# Side-chain replacements in a minibinder against an HK97 gp10 family protein

The target is an HK97 gp10 family phage protein from bacteria.

Target sequence: MSDNNIINSLKRLERAGTEHSRATKKLFAAAREVAIFIENIAPIGVQLPQGYVVRKINSNIGSEKFLVRDETDYIDGIGGYLHNDFSCWIPLPTRIAVLNFANDVSAGLLNEIADFLVQRTLEDDTATATLQKQLKAVADCQK

Starting binder: DELEEAEDELEDLLEKLYQAKDKSERRNNLIQNVKVLIALIFKMRVKGASEEEIKKVMKQARKVKKEVEEFLEEDKKQ

The predicted pose of the binder on its target:
């Protein structure tokens, strides 16, 4: 009688654990797909809205870009020198970090990043026009 | 399938690397190698990959897996 209750409880626990693992895997894969869009578009090393930045990791086998959140979460203790936190990064994030990312996306993170990049483009175009005027002035003086 | 199994194995190894007692530069380098492989394999699964590309990445994955397993065995002996 109590053995049957324990067996049923273990079966339920096993099913719940299996379903949770599958759901978390789907969540991480969906988050990674969204992060890849950002990684392919945003400039490397630029602070994006909500504390995101695209980092490039170089290794013996090549290099890949990763969307990460705020380097200040990483504390290594070496004279204030900061490294990326290996526990908080996509593609192997904590579940909480991925849920926070999903919430930011739901709140409009992609539009926020797009607006940010549009503003940077306008700033670049303005600065470029100024520099081109100066270069023309220099060229004219050298005649 | 083959790429998914490799990705799953690499993710398991990455978790073990984070839990390793030895926090050396060797461990950190292995972590970066594993992360780059996971990202590459995931991109190949999403976008598709040729048989040649899959063969190359699987060879890289086996090499890195062996290096990680050797490190983890040495770490267990501490």
């Amino acid at each position: 009688m109590s053995d049957n209750n324990i067996i049923n409880s273990l079966k339920r626990l096993e099913r719940a654990g299996t379903e949770h693992s599958r759901a978390t895997k789907k969540l991480f894969a969906a988050a990674r797909e969204v992060a890849i869009f950002i990684e392919n578009i945003a400039p490397i090393g630029v602070q994006l809205p909500q504390g995101y930045v695209v980092r490039k990791i170089n290794s013996n086998i090549g290099s890949e870009k990763f969307l990460v959140r705020d380097e200040t979460d990483y504390i290594d203790g070496i004279g204030g020198y900061l490294h990326n936190d290996f526990s908080c990064w996509i593609p192997l994030p904590t579940r909480i970090a991925v849920l926070n990312f999903a919430n930011d996306v739901s709140a409009g993170l992609l539009n926020e990043i797009a607006d940010f990049l549009v503003q940077r483009t306008l700033e670049d175009d303005t600065a470029t026009a100024t520099l081109q005027k100066q270069l023309k002035a220099v060229a004219d003086c050298q005649k | 399938d083959e790429l998914e199994e490799a990705e799953d194995e690499l993710e398991d190894l990455l978790e073990k690397l984070y839990q390793a007692k030895d926090k050396s530069e060797r461990r950190n380098n292995l972590i970066q190698n594993v992360k780059v492989l996971i990202a590459l394999i995931f991109k190949m699964r999403v976008k598709g990959a040729s048989e040649e590309e899959i063969k190359k990445v699987m060879k890289q994955a086996r090499k890195v897996k062996k290096e990680v397993e050797e490190f983890l065995e040495e770490d267990k002996k501490q």

All structures and effects on binding described here are computed predictions, not measurements.

## Helix 2 at E64, helix 1 at F86

The first mutant is K43N. On binder helix 2, K43 lies against target I36 and forms a salt bridge with E64, close to the like-charged R32. The predicted effect on binding is unfavorable. The mutant cannot be placed reliably on the target, but a short, neutral asparagine presumably gives up the salt bridge.

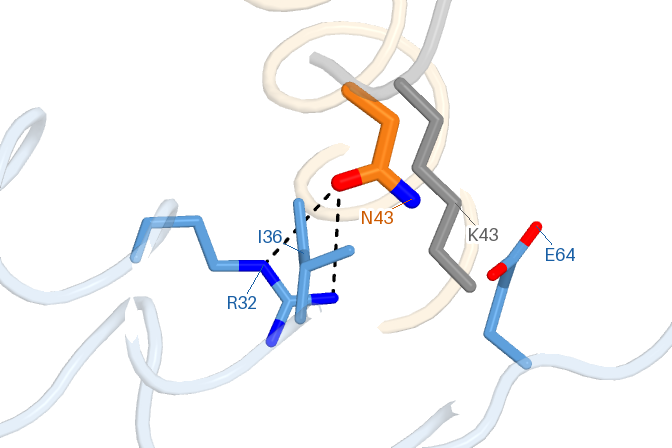
K43N beside target R32, I36 and E64, with the old side chain gray, the new one orange and target residues blue. Only one of the repeated predictions is pictured each time, with dashes for its possible hydrogen bonds; the text follows the consensus of the predictions, so the two can differ.

Y18F removes a hydroxyl from helix 1, where Y18 hydrogen-bonds to the backbone of target F86 and rests on F86 and L92. This does essentially nothing to predicted binding. F18 only grazes F86, while binder E7 and E11 gain salt bridges to target R32, perhaps in compensation.

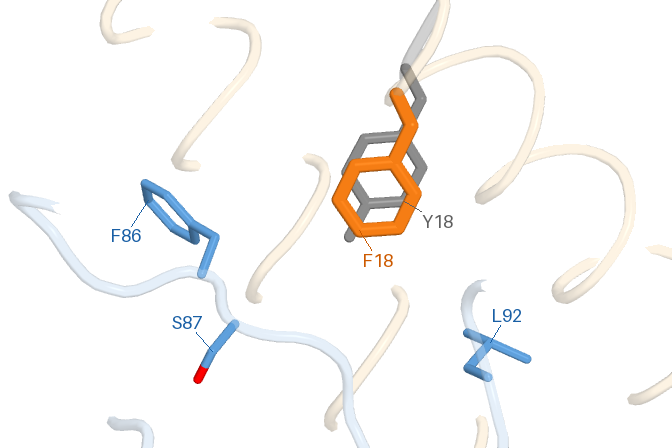
Y18F near target F86, S87 and L92.

The next mutant pairs Y18F with E15Q, at a glutamate that only brushes target L92. Predicted affinity stays level, and the starting design remains the running best. Q15 has no lasting contact and F18 leans on L92, again suggesting that the tyrosine's hydrogen bond is dispensable.

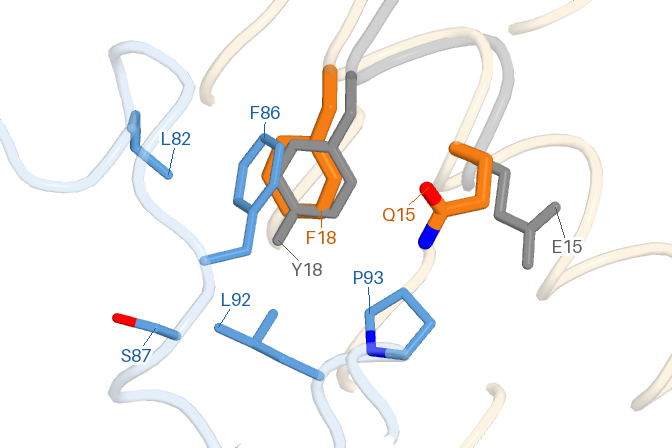
Y18F and E15Q near target L82, F86 and L92.

## Helix 2 along the I57–F66 strands and loop

V36T and F42W come together. Binder V36 sits against target I57, I61 and E64, and F42 against A29, R32, E33 and I36. With both replacements, modelled binding weakens. No dependable pose emerges, so the cost could lie in threonine's polarity, tryptophan's bulk or both.

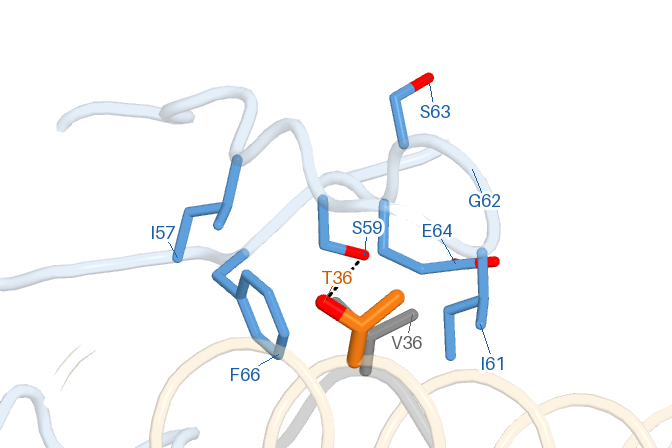
V36T among target I57, I61 and E64.

N33D puts a charge on a binder residue that skims the target at S59, N60 and I61. The interface is predicted to bind better, and this mutant becomes the running best. D33 hydrogen-bonds to both backbone and side chain of N60 and settles against N60 and I61. A carboxylate is a stronger hydrogen-bond acceptor than an amide, which probably suits this loop.

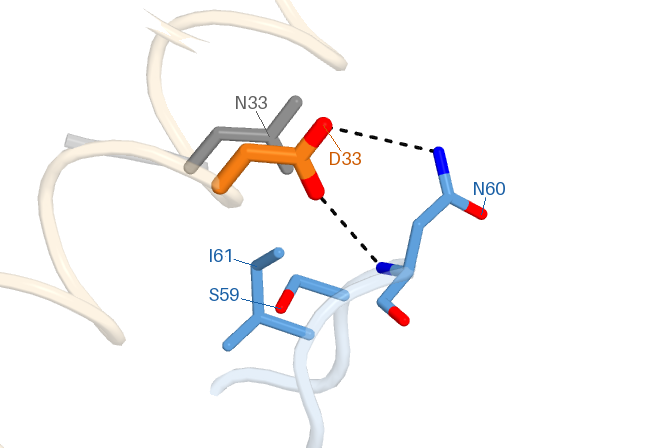
N33D beside target S59, N60 and I61.

K35L replaces a binder lysine that rests on target P91. Predicted affinity rises, and L35 is carried forward. The leucine contacts target F66, while binder E11 loses its contact with L92. A nonpolar side chain is plausibly cheaper to bury here than a charged amine.

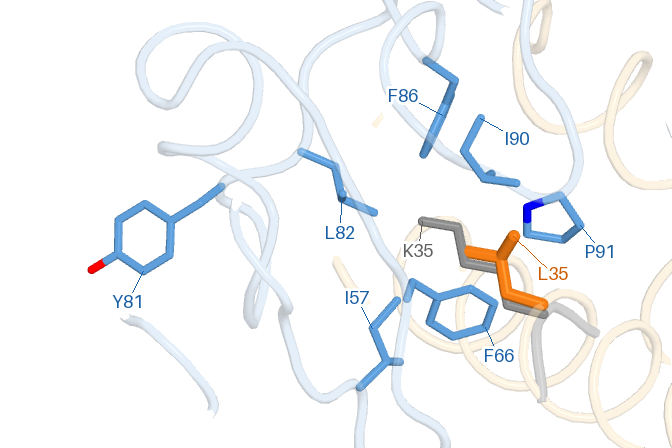
K35L among target I57, F66 and P91.

L37K makes the opposite exchange, at a leucine lying on target I61. The computed effect is strongly unfavorable. K37 still reaches I61, but binder V36 and Q60 both lose it, and V36 also leaves target S59. The charge seems to unsettle the nonpolar cluster around I61.

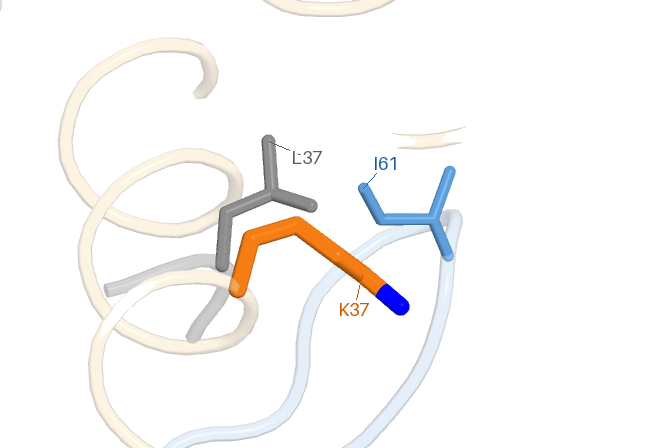
L37K beside target I61.

## The target helix around R32 and I36

F42E puts an acid in place of the binder ring that covers target A29, R32, E33 and I36. This sharply reduces predicted binding. E42 forms a salt bridge with R32 but loses the rest of the patch, and binder D8 parts from target K25. The new ion pair apparently cannot repay the lost packing.

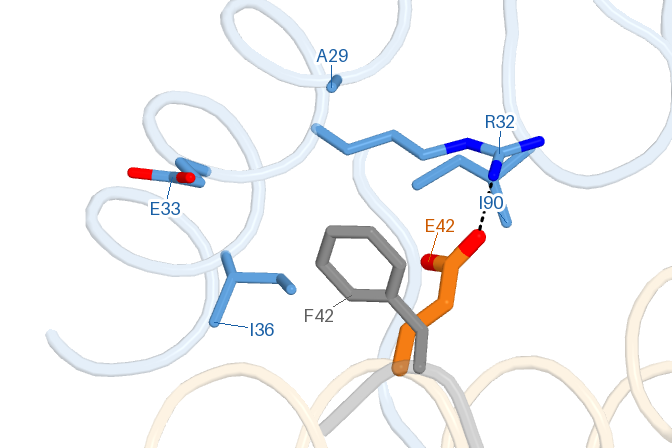
F42E facing target A29, R32, E33 and I36.

K43E reverses the charge of the lysine that touches target I36 and pairs with E64. Relative to the running best, predicted affinity falls. E43 sits near E64, the binder shifts, and the bridge from binder D8 to target K25 is lost. Repulsion where there was attraction is the likely cause.

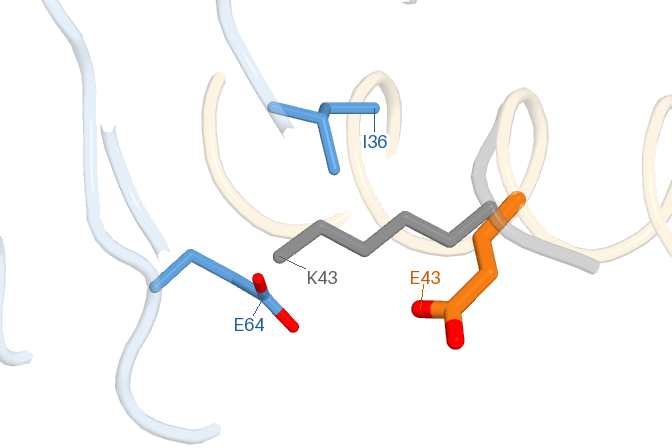
K43E near target I36 and E64.

## From L82 to the I61 loop

R27L and L35M alter a binder arginine that grazes target L82 and the leucine on target F66. Modelled binding holds steady, and neither is kept. L27 finds no regular partner, while M35 reaches I57, F66 and W89. Position 35 may accept either nonpolar chain, though touching more residues brings this pair no advantage.

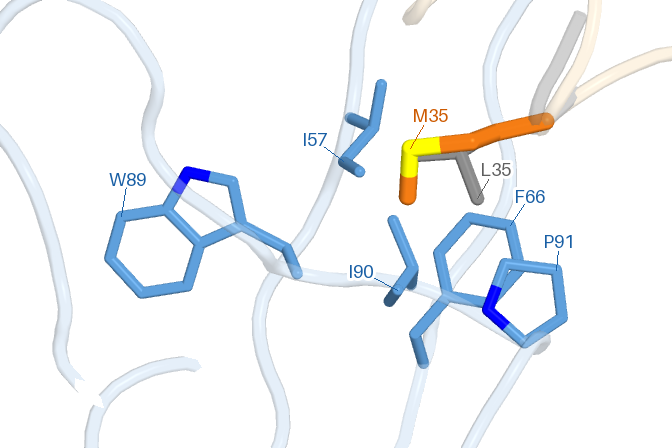
L35M among target I57, F66 and W89.

N28Q lengthens a binder side chain with no persistent target contact. The interface is predicted to bind no differently, so N28 stays. Q28 just brushes target I78 and L82, probably too lightly to matter.

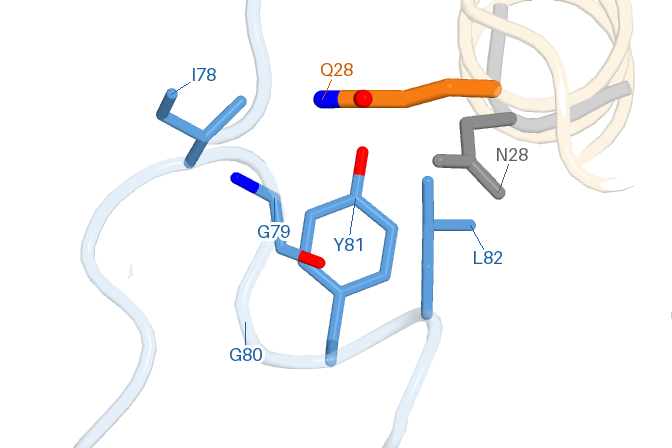
N28Q near target I78 and L82.

V36I is combined with K43F. In the running best, V36 fits against target S59, I61, G62 and E64, and K43 meets I36 and E64. Predicted affinity falls steeply. F43 keeps target I36 but has no salt bridge. The new isoleucine touches I57 instead of G62, binder D33 loses its bond to the N60 backbone, and binder L35 leaves F66. Lost charge and crowding could both contribute.

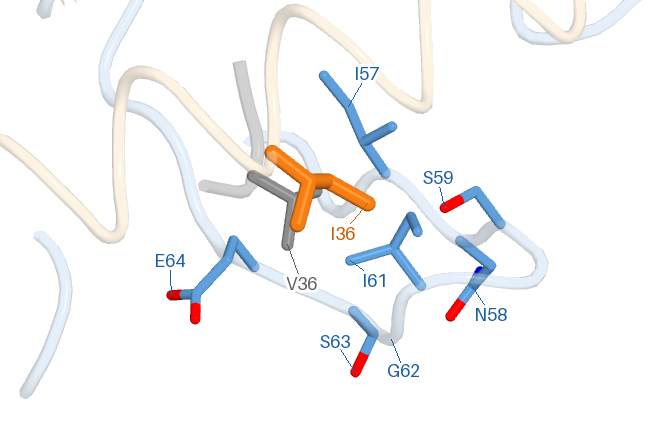
V36I among target I57, S59, I61 and E64.

V36Y alone places a large ring at that same valine site. The prediction is strongly unfavorable. Y36 lies along target I61, G62, S63 and E64, while binder A39 loses target F66 and binder F42 loses A29. The ring may wedge helix 2 away from its other partners.

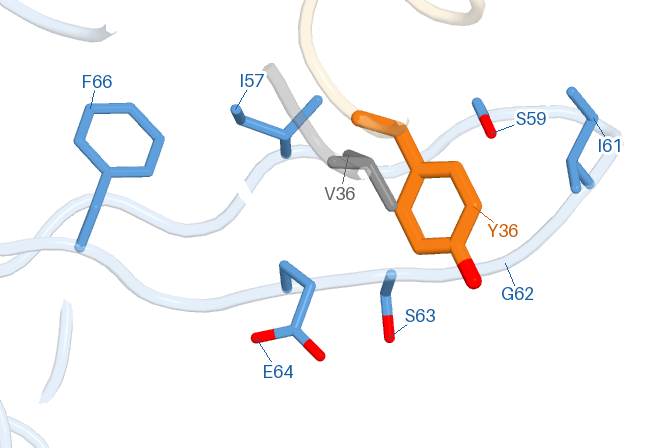
V36Y against target I61, G62, S63 and E64.

D33Y replaces the aspartate that bonds to the backbone of target N60 and touches I61. Predicted binding drops greatly. The model gives no trustworthy pose to inspect, but the result fits a loop that prefers a compact hydrogen-bond acceptor.

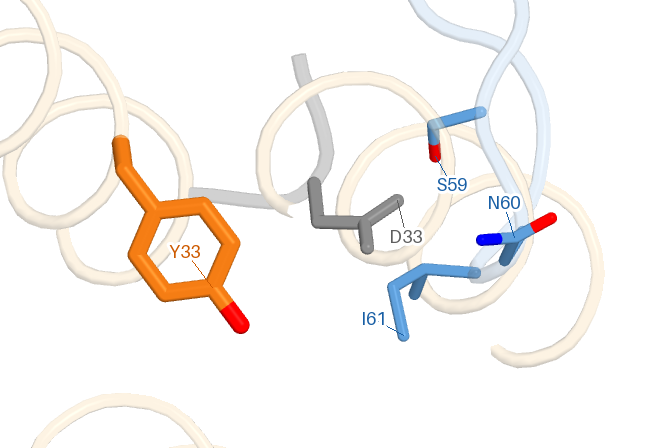
D33Y laid onto the earlier design's pose, beside target S59, N60 and I61.

## Helix 2 across the target's helix and strands

F42Q and K47V replace the binder ring on target A29, R32, E33 and I36 and a lysine with no stable contact. Expected affinity falls below that of the running best. Q42 hydrogen-bonds to R32 and touches P91 but leaves A29, E33 and I36, and V47 remains unengaged. The resemblance to F42E points to lost ring packing, although the pair does not isolate it.

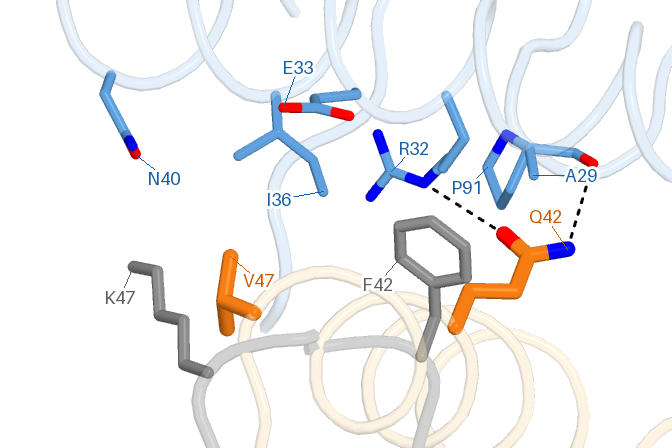
F42Q and K47V near target A29, R32, E33, I36 and P91.

Q32D and L40I change a binder glutamine resting on target I57 and a leucine that hardly reaches E64. With them, predicted binding improves, and both are carried forward. D32 keeps I57 and adds a hydrogen bond to target H83, while I40 sits more firmly on E64. Either could supply the gain.

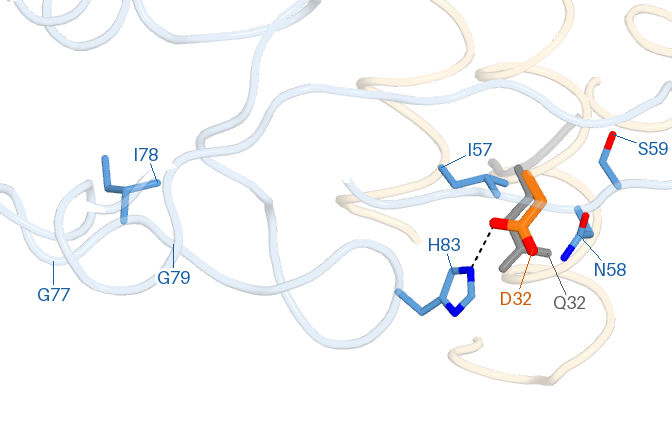
Q32D near target I57 and H83.

A39S and K47Y replace the alanine against target E64 and F66 and the unengaged lysine. The interface is predicted to bind better, and both join the running best. S39 retains the alanine's contacts and hydrogen-bonds to target R32 and E64. Y47 hydrogen-bonds to E33 and lies on I36. Both appear to give charged target groups a polar partner, and their shares cannot be separated.

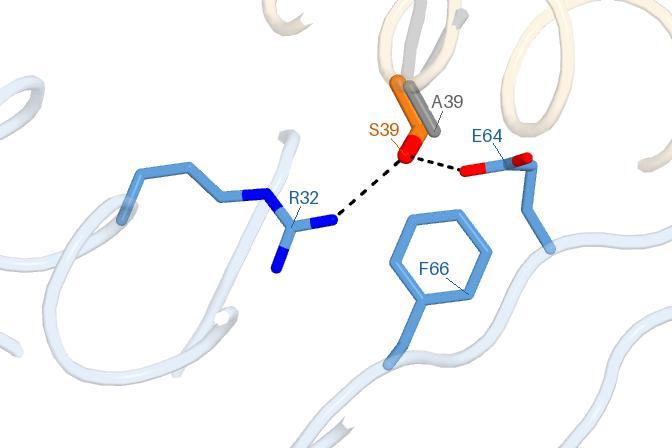
A39S among target R32, E64 and F66.

E11N, at a binder position now without a steady contact, is paired with K43F, at the lysine on target I36 and E64. Predicted affinity falls sharply. N11 stays unengaged, and F43 touches I36 but forfeits the salt bridge, while binder Y47 loses its bond to E33. K43F is the likelier cause, since every mutant lacking this lysine fares worse, but it is never tested alone.

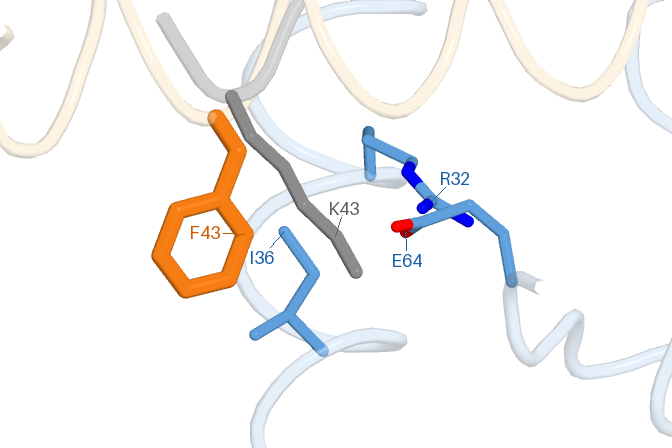
K43F beside target R32, I36 and E64.

## The whole interface

The best design carries Q32D, N33D, K35L, A39S, L40I and K47Y. Its interface is confidently modelled, and it is predicted to bind far better than the start.

Final binder: DELEEAEDELEDLLEKLYQAKDKSERRNNLIDDVLVLISIIFKMRVYGASEEEIKKVMKQARKVKKEVEEFLEEDKKQ

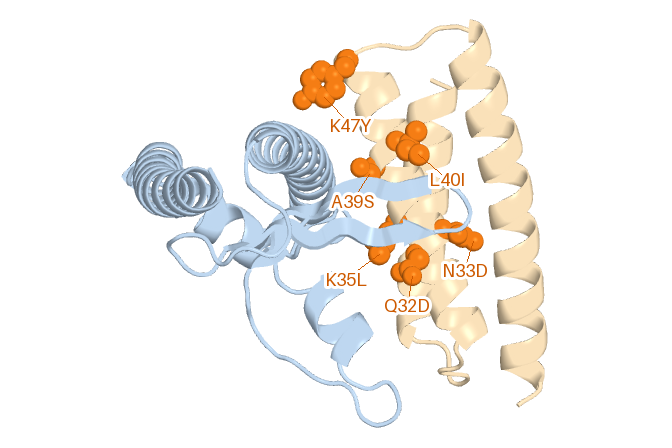
The final complex, with the target pale blue, the binder pale orange and side chains that differ from the start as orange spheres.

The predictions favor an interface carried by binder helix 2. At the target's S59–I61 stretch, they prefer aspartate at binder position 33 for hydrogen bonding, with a compact valine at 36 and a nonpolar leucine at 37. These surround target I61 together with Q60 and V64 of helix 3. Position 35 suits a nonpolar chain facing F66. Farther along, 42 favors phenylalanine spread across the target helix, and 43 a lysine paired with E64.

Binder D32 with I40, and S39 with Y47, are supported only as pairs, and the bond from D32 to target H83 is absent from the final model. Helix 1 adds salt bridges from E4 and D8 to target K25 and packing from L14 and Y18 on L92, though the Y18 hydroxyl appears optional. The predictions argue against large rings at 33 or 36, lysine at 37, trading the ring at 42 for a polar contact, and removing or reversing the positive charge at 43.